Scientist: The target is C-factor from Globisporangium ultimum.

Target sequence: RAIDLLINNAGINVSGNLASTTKADLLKQFEINAVGPFVVTRAFIPHLKAAVAKHGSANVAQISSYVGSITLNVGTAYGYRTSKTALNMINSCLAFDLKNDNIGSFVLHPGYVATDMSRGGVDLVVGDVVLKAISTDTSVRDLISVIGNFAIANSGKFYNHTGEQIPW

Starting binder: MSLGERLSEERVRELAREVLGDNPDDRVRSFEREEDFVSLTLEGPYGGDVVFASPSAADSEATLIENLRFFKTLARILRERSR

In silico complex, binder last:
């Protein structure tokens, strides 16, 4: 069955600094946030190829995070940051491997999404920076717009939900 | 259930019904629970399917509900864009 779009939502975040990060939490975040999307993407390659044969293209959207950027790193959150960096590298490898199949693979930061009424859309303060909370509706609309602009020439790239490229 | 145990297929389908509503089935082609992921497939607006996968091995109810809410929003917005 032809699949035009595969969205991998790799999604655990276990807090941890240098002192508090356990081996178990580190490995679990790698398993879910990086290995998971790799296994899922590989399992669906025949279906993505079927979509290319039928419709001319297919894409994979890997839900990552700006925290996976080495350039933008501010430290701490060892498990989460490293797992998302690993996902970004996996995506870069997929881009090389799937380019000749006309299958794009992209990593996306979905924004700081307010997903729970207990947080109520409350902005997150990190040092002097205020991260504006957005609704799930806004995040999804933004991501769909970015996905609609995917081109095979840009496969492997890392995008903010608003369309800007995030540095590695 | 213990940490790391899979949610049953029955429980996954129950939560999907609760979040997606009583009549998601016309466009939802499948709910699949694989060893390493859960996937939701819907008929896409452009002739092919859209698959939303959750590669969480833990399959916590909270994580599944969050993913289902994202999927519901995705399905609605994709339908809006197909008009």
């Amino acid at each position: 069955r032809a699949i035009d779009l595969l969205i991998n939502n790799a999604g655990i975040n276990v807090s941890g600094n240098l002192a508090s990060t356990t081996k178990a939490d580190l490995l679990k975040q790698f398993e879910i946030n990086a290995v998971g999307p790799f296994v899922v993407t590989r399992a669906f390659i025949p279906h993505l190829k079927a979509a290319v044969a039928k419709h001319g293209s297919a894409n994979v959207a890997q839900i990552s995070s700006y925290v996976g950027s080495i350039t933008l790193n501010v430290g701490t959150a060892y498990g989460y940051r490293t797992s998302k960096t690993a996902l970004n590298m996996i995506n870069s490898c997929l881009a090389f491997d799937l380019k000749n199949d006309n299958i794009g693979s992209f990593v996306l930061h979905p924004g700081y999404v307010a997903t729970d009424m207990s947080r109520g859309g409350v902005d997150l303060v990190v040092g002097d920076v205020v991260l504006k909370a957005i609704s799930t509706d806004t995040s999804v609309r933004d991501l769909i717009s970015v996905i609609g602009n995917f081109a095979i020439a840009n496969s492997g790239k890392f995008y903010n939900h608003t369309g800007e490229q995030i540095p590695w | 259930m213990s940490l790391g145990e899979r949610l049953s297929e029955e429980r996954v389908r129950e939560l999907a019904r609760e979040v997606l509503g009583d009549n998601p089935d016309d466009r939802v082609r499948s709910f699949e629970r694989e060893e390493d992921f859960v996937s939701l497939t819907l008929e896409g607006p452009y002739g092919g399917d859209v698959v939303f996968a959750s590669p969480s091995a833990a399959d916590s109810e909270a994580t599944l509900i969050e993913n289902l809410r994202f999927f519901k929003t995705l399905a609605r917005i994709l339908r809006e864009r197909s008009r």

All structures and outcomes here are computed predictions, untested by experiment.

Does the binder mutant A62E retain, exceed or fall short of the starting design's binding?

Colleague: It is predicted to retain it. Neither alanine nor glutamate at this spot in the binder's second helix makes lasting contact with the target. The starting design remains the baseline.

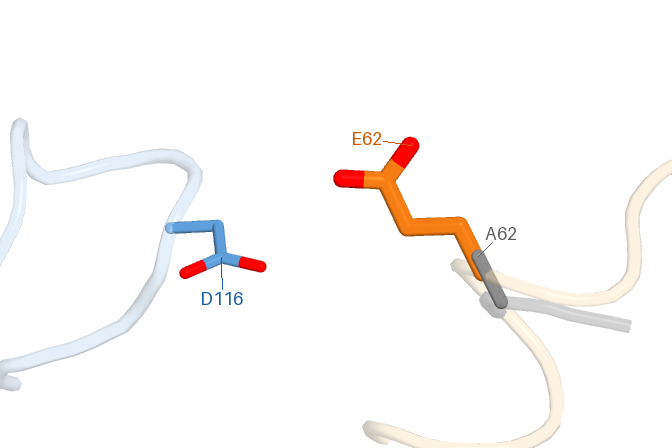
A62E near target D116, with the old side chain gray, the new one orange and target residues blue. Each close-up shows one of several predicted models, with close polar atoms joined by dashes; only those that persist from model to model count as bonds in the text.

Scientist: Suppose we introduce F52H. What happens to binding?

Colleague: Predicted binding stays put. Position 52 lies on the binder's third strand, which pairs with a target strand. Histidine keeps phenylalanine's contacts with target I7 and N9 and adds a hydrogen bond to N9, with no net benefit. The baseline keeps F52.

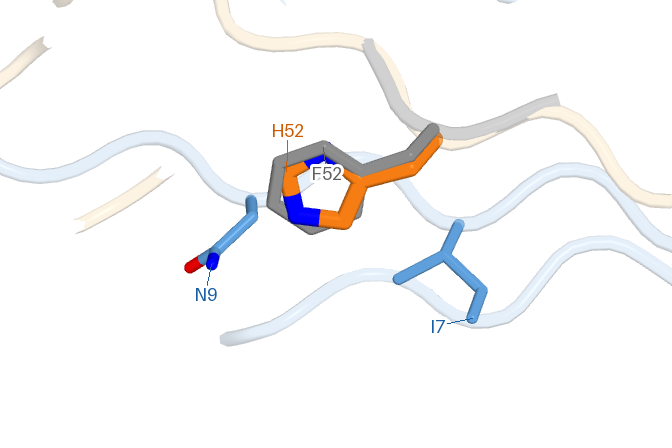
F52H with target I7 and N9.

Scientist: What would you expect from D36H?

Colleague: Expect roughly unchanged binding. This loop aspartate only grazes target V39, and histidine finds no lasting partner, so little seems to be at stake. It is not kept.

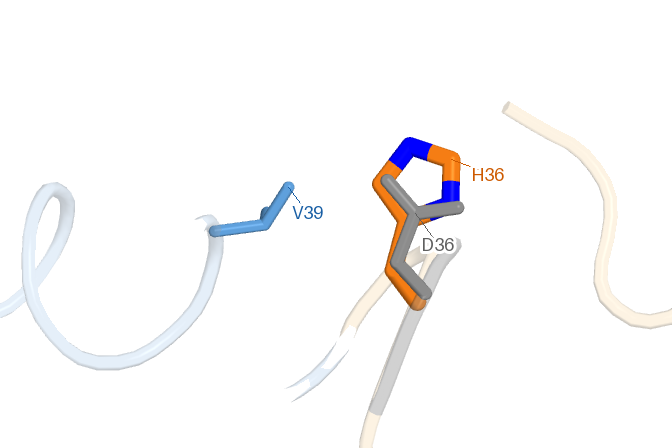
D36H with target V39.

Scientist: Does L74F reduce affinity?

Colleague: No, predicted affinity increases. From the second helix, leucine rests against target I7, V140 and I144. Phenylalanine keeps those and also reaches I147, probably filling the hydrophobic space between the target's strand and helix more completely. This mutant becomes the baseline.

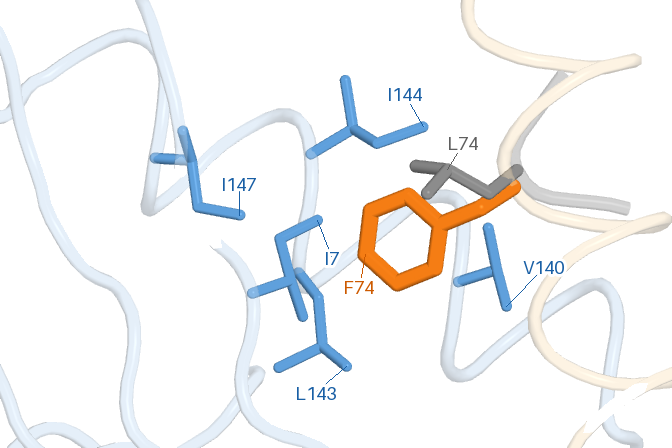
L74F with target I7, V140, L143, I144 and I147.

Scientist: Is the M1L, G48V, F71H mutant a weaker or stronger partner?

Colleague: Weaker, the predictions say. V48, on the third strand, touches target I3 in place of glycine's backbone hydrogen bond to D4. H71 loses phenylalanine's contact with target N9, while position 1 has little contact either way. The binder shifts, and its D49 loses the salt bridge to target R1 and backbone bonds to A2 and D4. Loosened strand pairing may be responsible, but no single mutation can be blamed. None is kept.

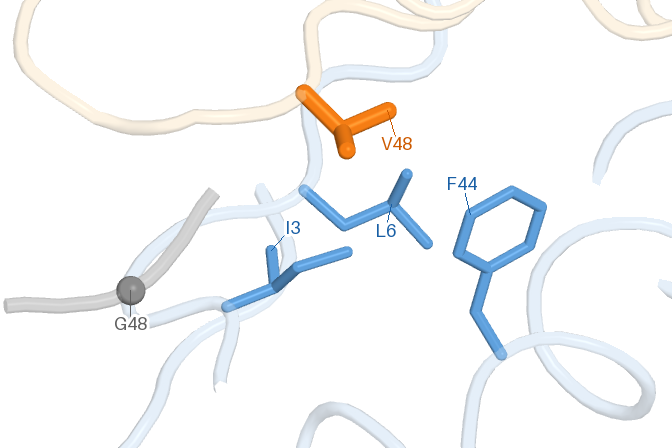
G48V with target I3, L6 and F44, the old binder overlaid on the new pose.

Scientist: Does R6Y with F37H and S39T match, exceed or fall short of the baseline?

Colleague: It exceeds it in predicted binding. On the second strand, H37 keeps phenylalanine's contact with target V40 but gives up A43 and F44. T39 settles against that F44, which serine only brushes, perhaps helped by its extra methyl group. Loop position 6 has no lasting contact before or after. The credit can't be divided, and all three enter the baseline.

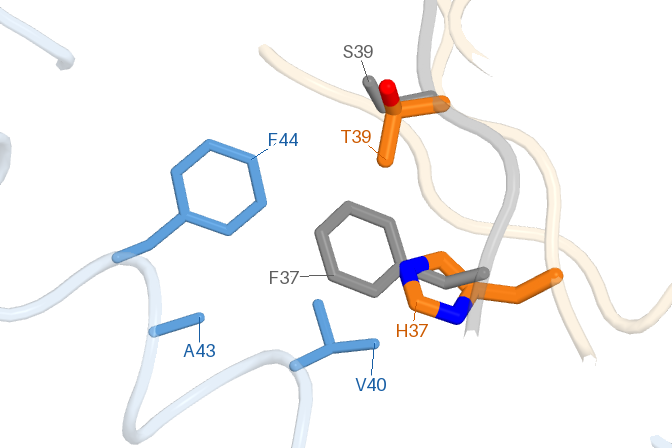
F37H and S39T with target V40, A43 and F44.

Scientist: What happens to binding with F52L and E66D?

Colleague: It holds level in the predictions. Leucine preserves the contact with target I7. On the second helix, D66 hydrogen-bonds to target T115, which glutamate hardly reaches, but binder D59 loses its salt bridge to target K28. These changes may offset each other, and the baseline stands.

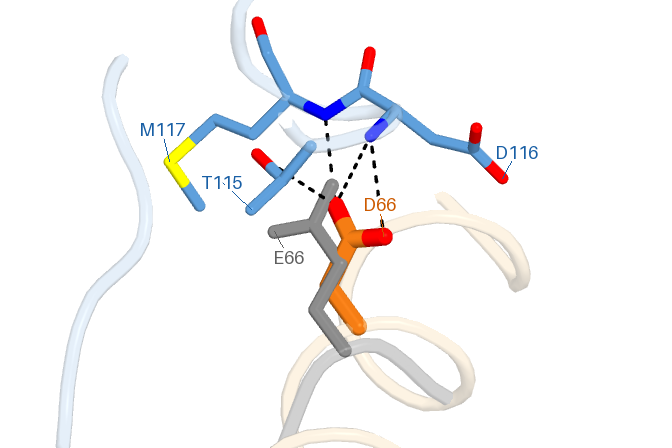
E66D with target T115, D116 and M117.

Scientist: What would you expect from F52N?

Colleague: Expect much weaker binding. Asparagine hydrogen-bonds to the backbone of target N9 but leaves I7, and binder A53 loses its own backbone bond to N9. Phenylalanine, histidine and leucine all cover I7, which suggests this position needs a ring or sizable nonpolar surface. F52 stays.

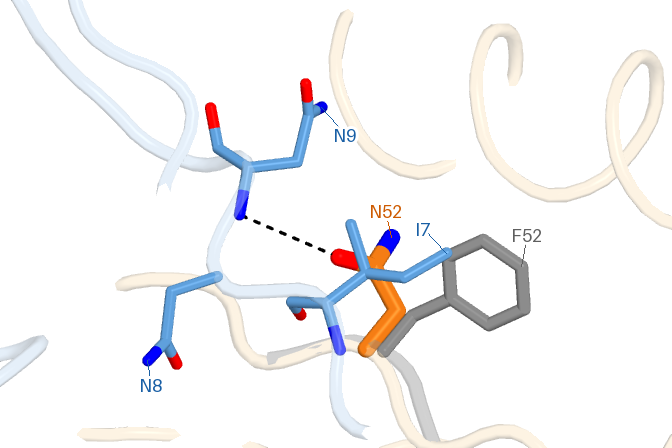
F52N with target I7, N8 and N9.

Scientist: Does L7P reduce affinity?

Colleague: Yes, modelled affinity decreases. Neither residue makes lasting target contact from this loop, so direct contacts don't explain it. Proline might restrict the loop's shape. The baseline keeps leucine.

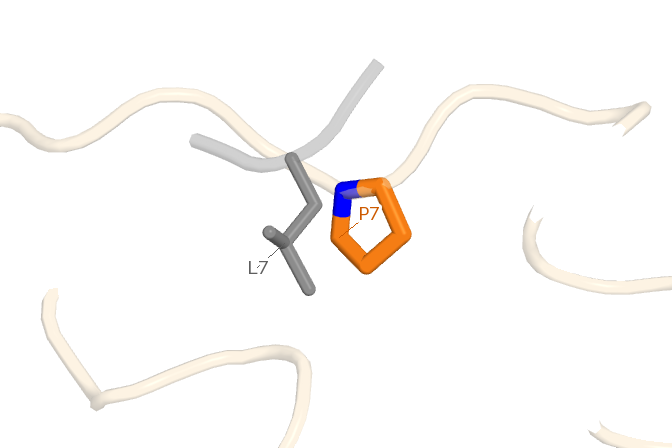
L7P, with the old binder overlaid on the new pose and no target residue near enough to draw.

Scientist: Is the G4S, R29L mutant a weaker or stronger partner?

Colleague: Stronger, by prediction. Glycine has no lasting contact, whereas S4 hydrogen-bonds to target E31 through both backbone and side chain, and binder S2 joins in. Hydroxyls and backbone amides suit a carboxylate, so this plausibly anchors the N-terminal loop. Position 29, on the first strand, stays clear of the target, though its mutation could still contribute. Both join the baseline.

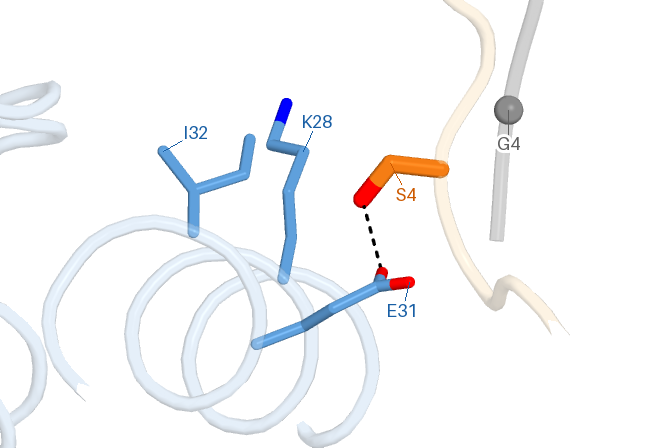
G4S with target K28, E31 and I32.

Scientist: Does L3V with T39D and T73V retain, exceed or fall short of the baseline's binding?

Colleague: It is predicted to fall far short. V3 loses leucine's contact with target L27 and its backbone bond to E31, and the binder's S2 and S4 release E31 too. D39 scarcely meets target F44, a poor partner for a negative charge. V73, on the second helix, touches target T136 and V140 just as threonine does. The first two mutations look likelier culprits, but all are dropped.

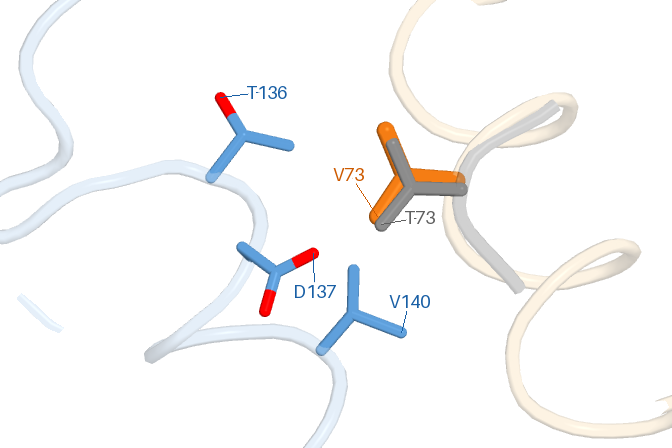
T73V with target T136, D137 and V140.

Scientist: If F74L is introduced, what happens to binding?

Colleague: Predicted binding drops sharply. Leucine still meets target V140 and I144 but no longer reaches I7. Together with the earlier L74F result, this suggests the larger ring fits the space better. F74 stays.

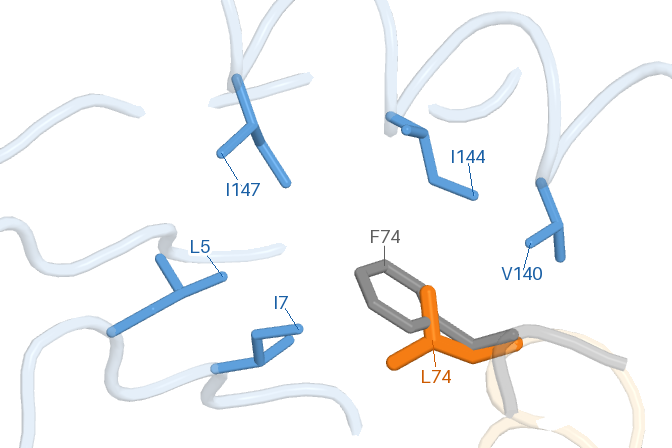
F74L with target L5, I7, V140, I144 and I147.

Scientist: What would you expect from L3H, V50Y and F70W together?

Colleague: Expect far weaker binding. H3 loses target L27 and E31, and the serine bonds to E31 vanish again. Y50 keeps valine's contact with target L5. On the second helix, W70 retains target V140 but trades L143 for V113, T136 and S139. The detached loop is a shared suspect with the L3V mutant, though either bulky ring could also hurt. The baseline is unchanged.

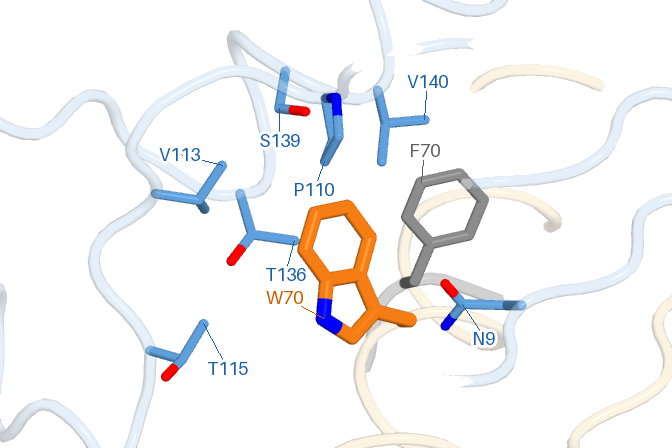
F70W with nearby target residues, including V113, T136, S139 and V140.

Scientist: Does D49M reduce affinity?

Colleague: Yes, computed affinity falls a long way. Aspartate on the third strand forms a salt bridge with target R1. Methionine touches R1 and I3 but cannot pair with the charge, and the backbone bond to target A2 goes as well. The salt bridge probably secures this end of the strand, so D49 stays.

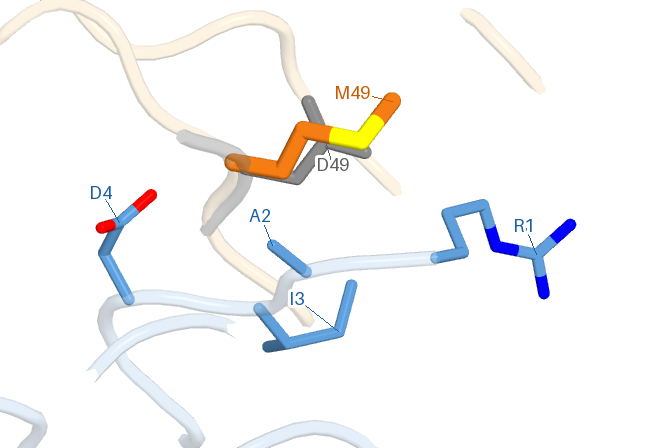
D49M with target R1, A2, I3 and D4.

Scientist: Is the S4N, A57E, I77M mutant a weaker or stronger partner?

Colleague: Weaker, as modelled. N4 still hydrogen-bonds to target E31, but no longer through its backbone. In a loop, E57 leans on target I32, which alanine only skims, putting a charge beside a nonpolar group. On the second helix, M77 adds target D137 to isoleucine's contacts with V140, R141 and I144, while binder E80 loses its salt bridge to R141. Any of these could matter, and none is kept.

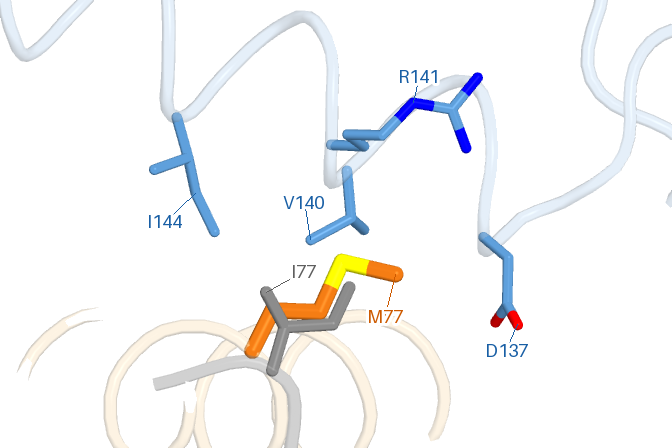
I77M with target D137, V140, R141 and I144.

Scientist: Does Y6N with A53G retain, exceed or fall short of the baseline's binding?

Colleague: It falls far short in the predictions. In this baseline Y6 lies against target I32. Asparagine loses that, and binder S2 and L3 lose their target contacts too. On the third strand, G53 gives up alanine's backbone bonds to target I7 and N9 and most of its contact with V40, perhaps because glycine is so flexible. Both loop and strand seem to loosen, so neither mutation is kept.

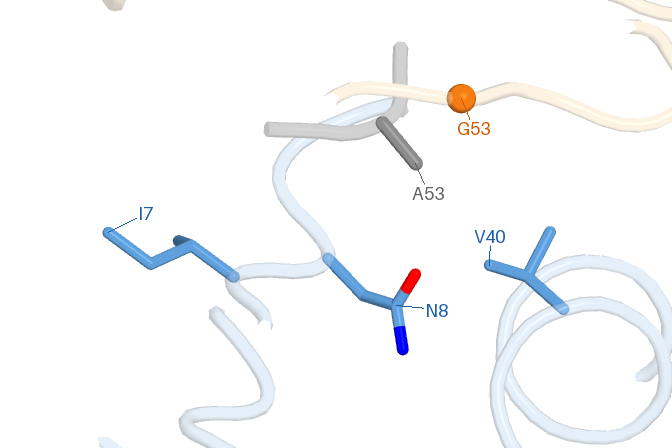
A53G with target I7, N8 and V40.

Scientist: Which design is best overall?

Colleague: The one carrying G4S, R6Y, R29L, F37H, S39T and L74F. It is predicted to bind far better than the start, with a confidently modelled interface.

Final sequence: MSLSEYLSEERVRELAREVLGDNPDDRVLSFEREEDHVTLTLEGPYGGDVVFASPSAADSEATLIENLRFFKTFARILRERSR

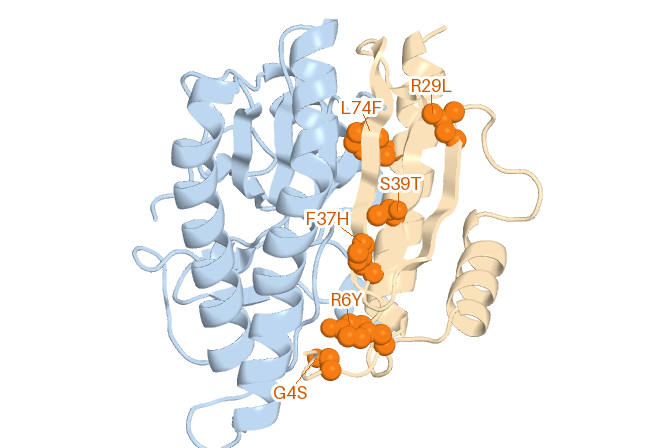
The final complex, with the target pale blue, the binder pale orange and side chains that differ from the start as orange spheres.

Scientist: So what does this target want from a binder?

Colleague: The predictions favor a strand at binder positions 48 to 53, pairing with the target's backbone from A2 to N9. It works best with aspartate at 49 for target R1 and enough bulk at 52 to cover I7. Alongside, they favor a helix presenting hydrophobic side chains at 70, 74 and 77 to the patch around target V140 and I144, especially phenylalanine at 74, with E80 opposite target R141.

With less certainty, since these positions changed in groups, they favor L3 against target L27, serine at 4 for E31, Y6 against I32, T39 against F44 and alanine at 53. They disfavor methionine at 49, asparagine at 52, leucine at 74 and proline at 7, and probably anything that loosens the strand pairing or pulls the N-terminal loop off target E31.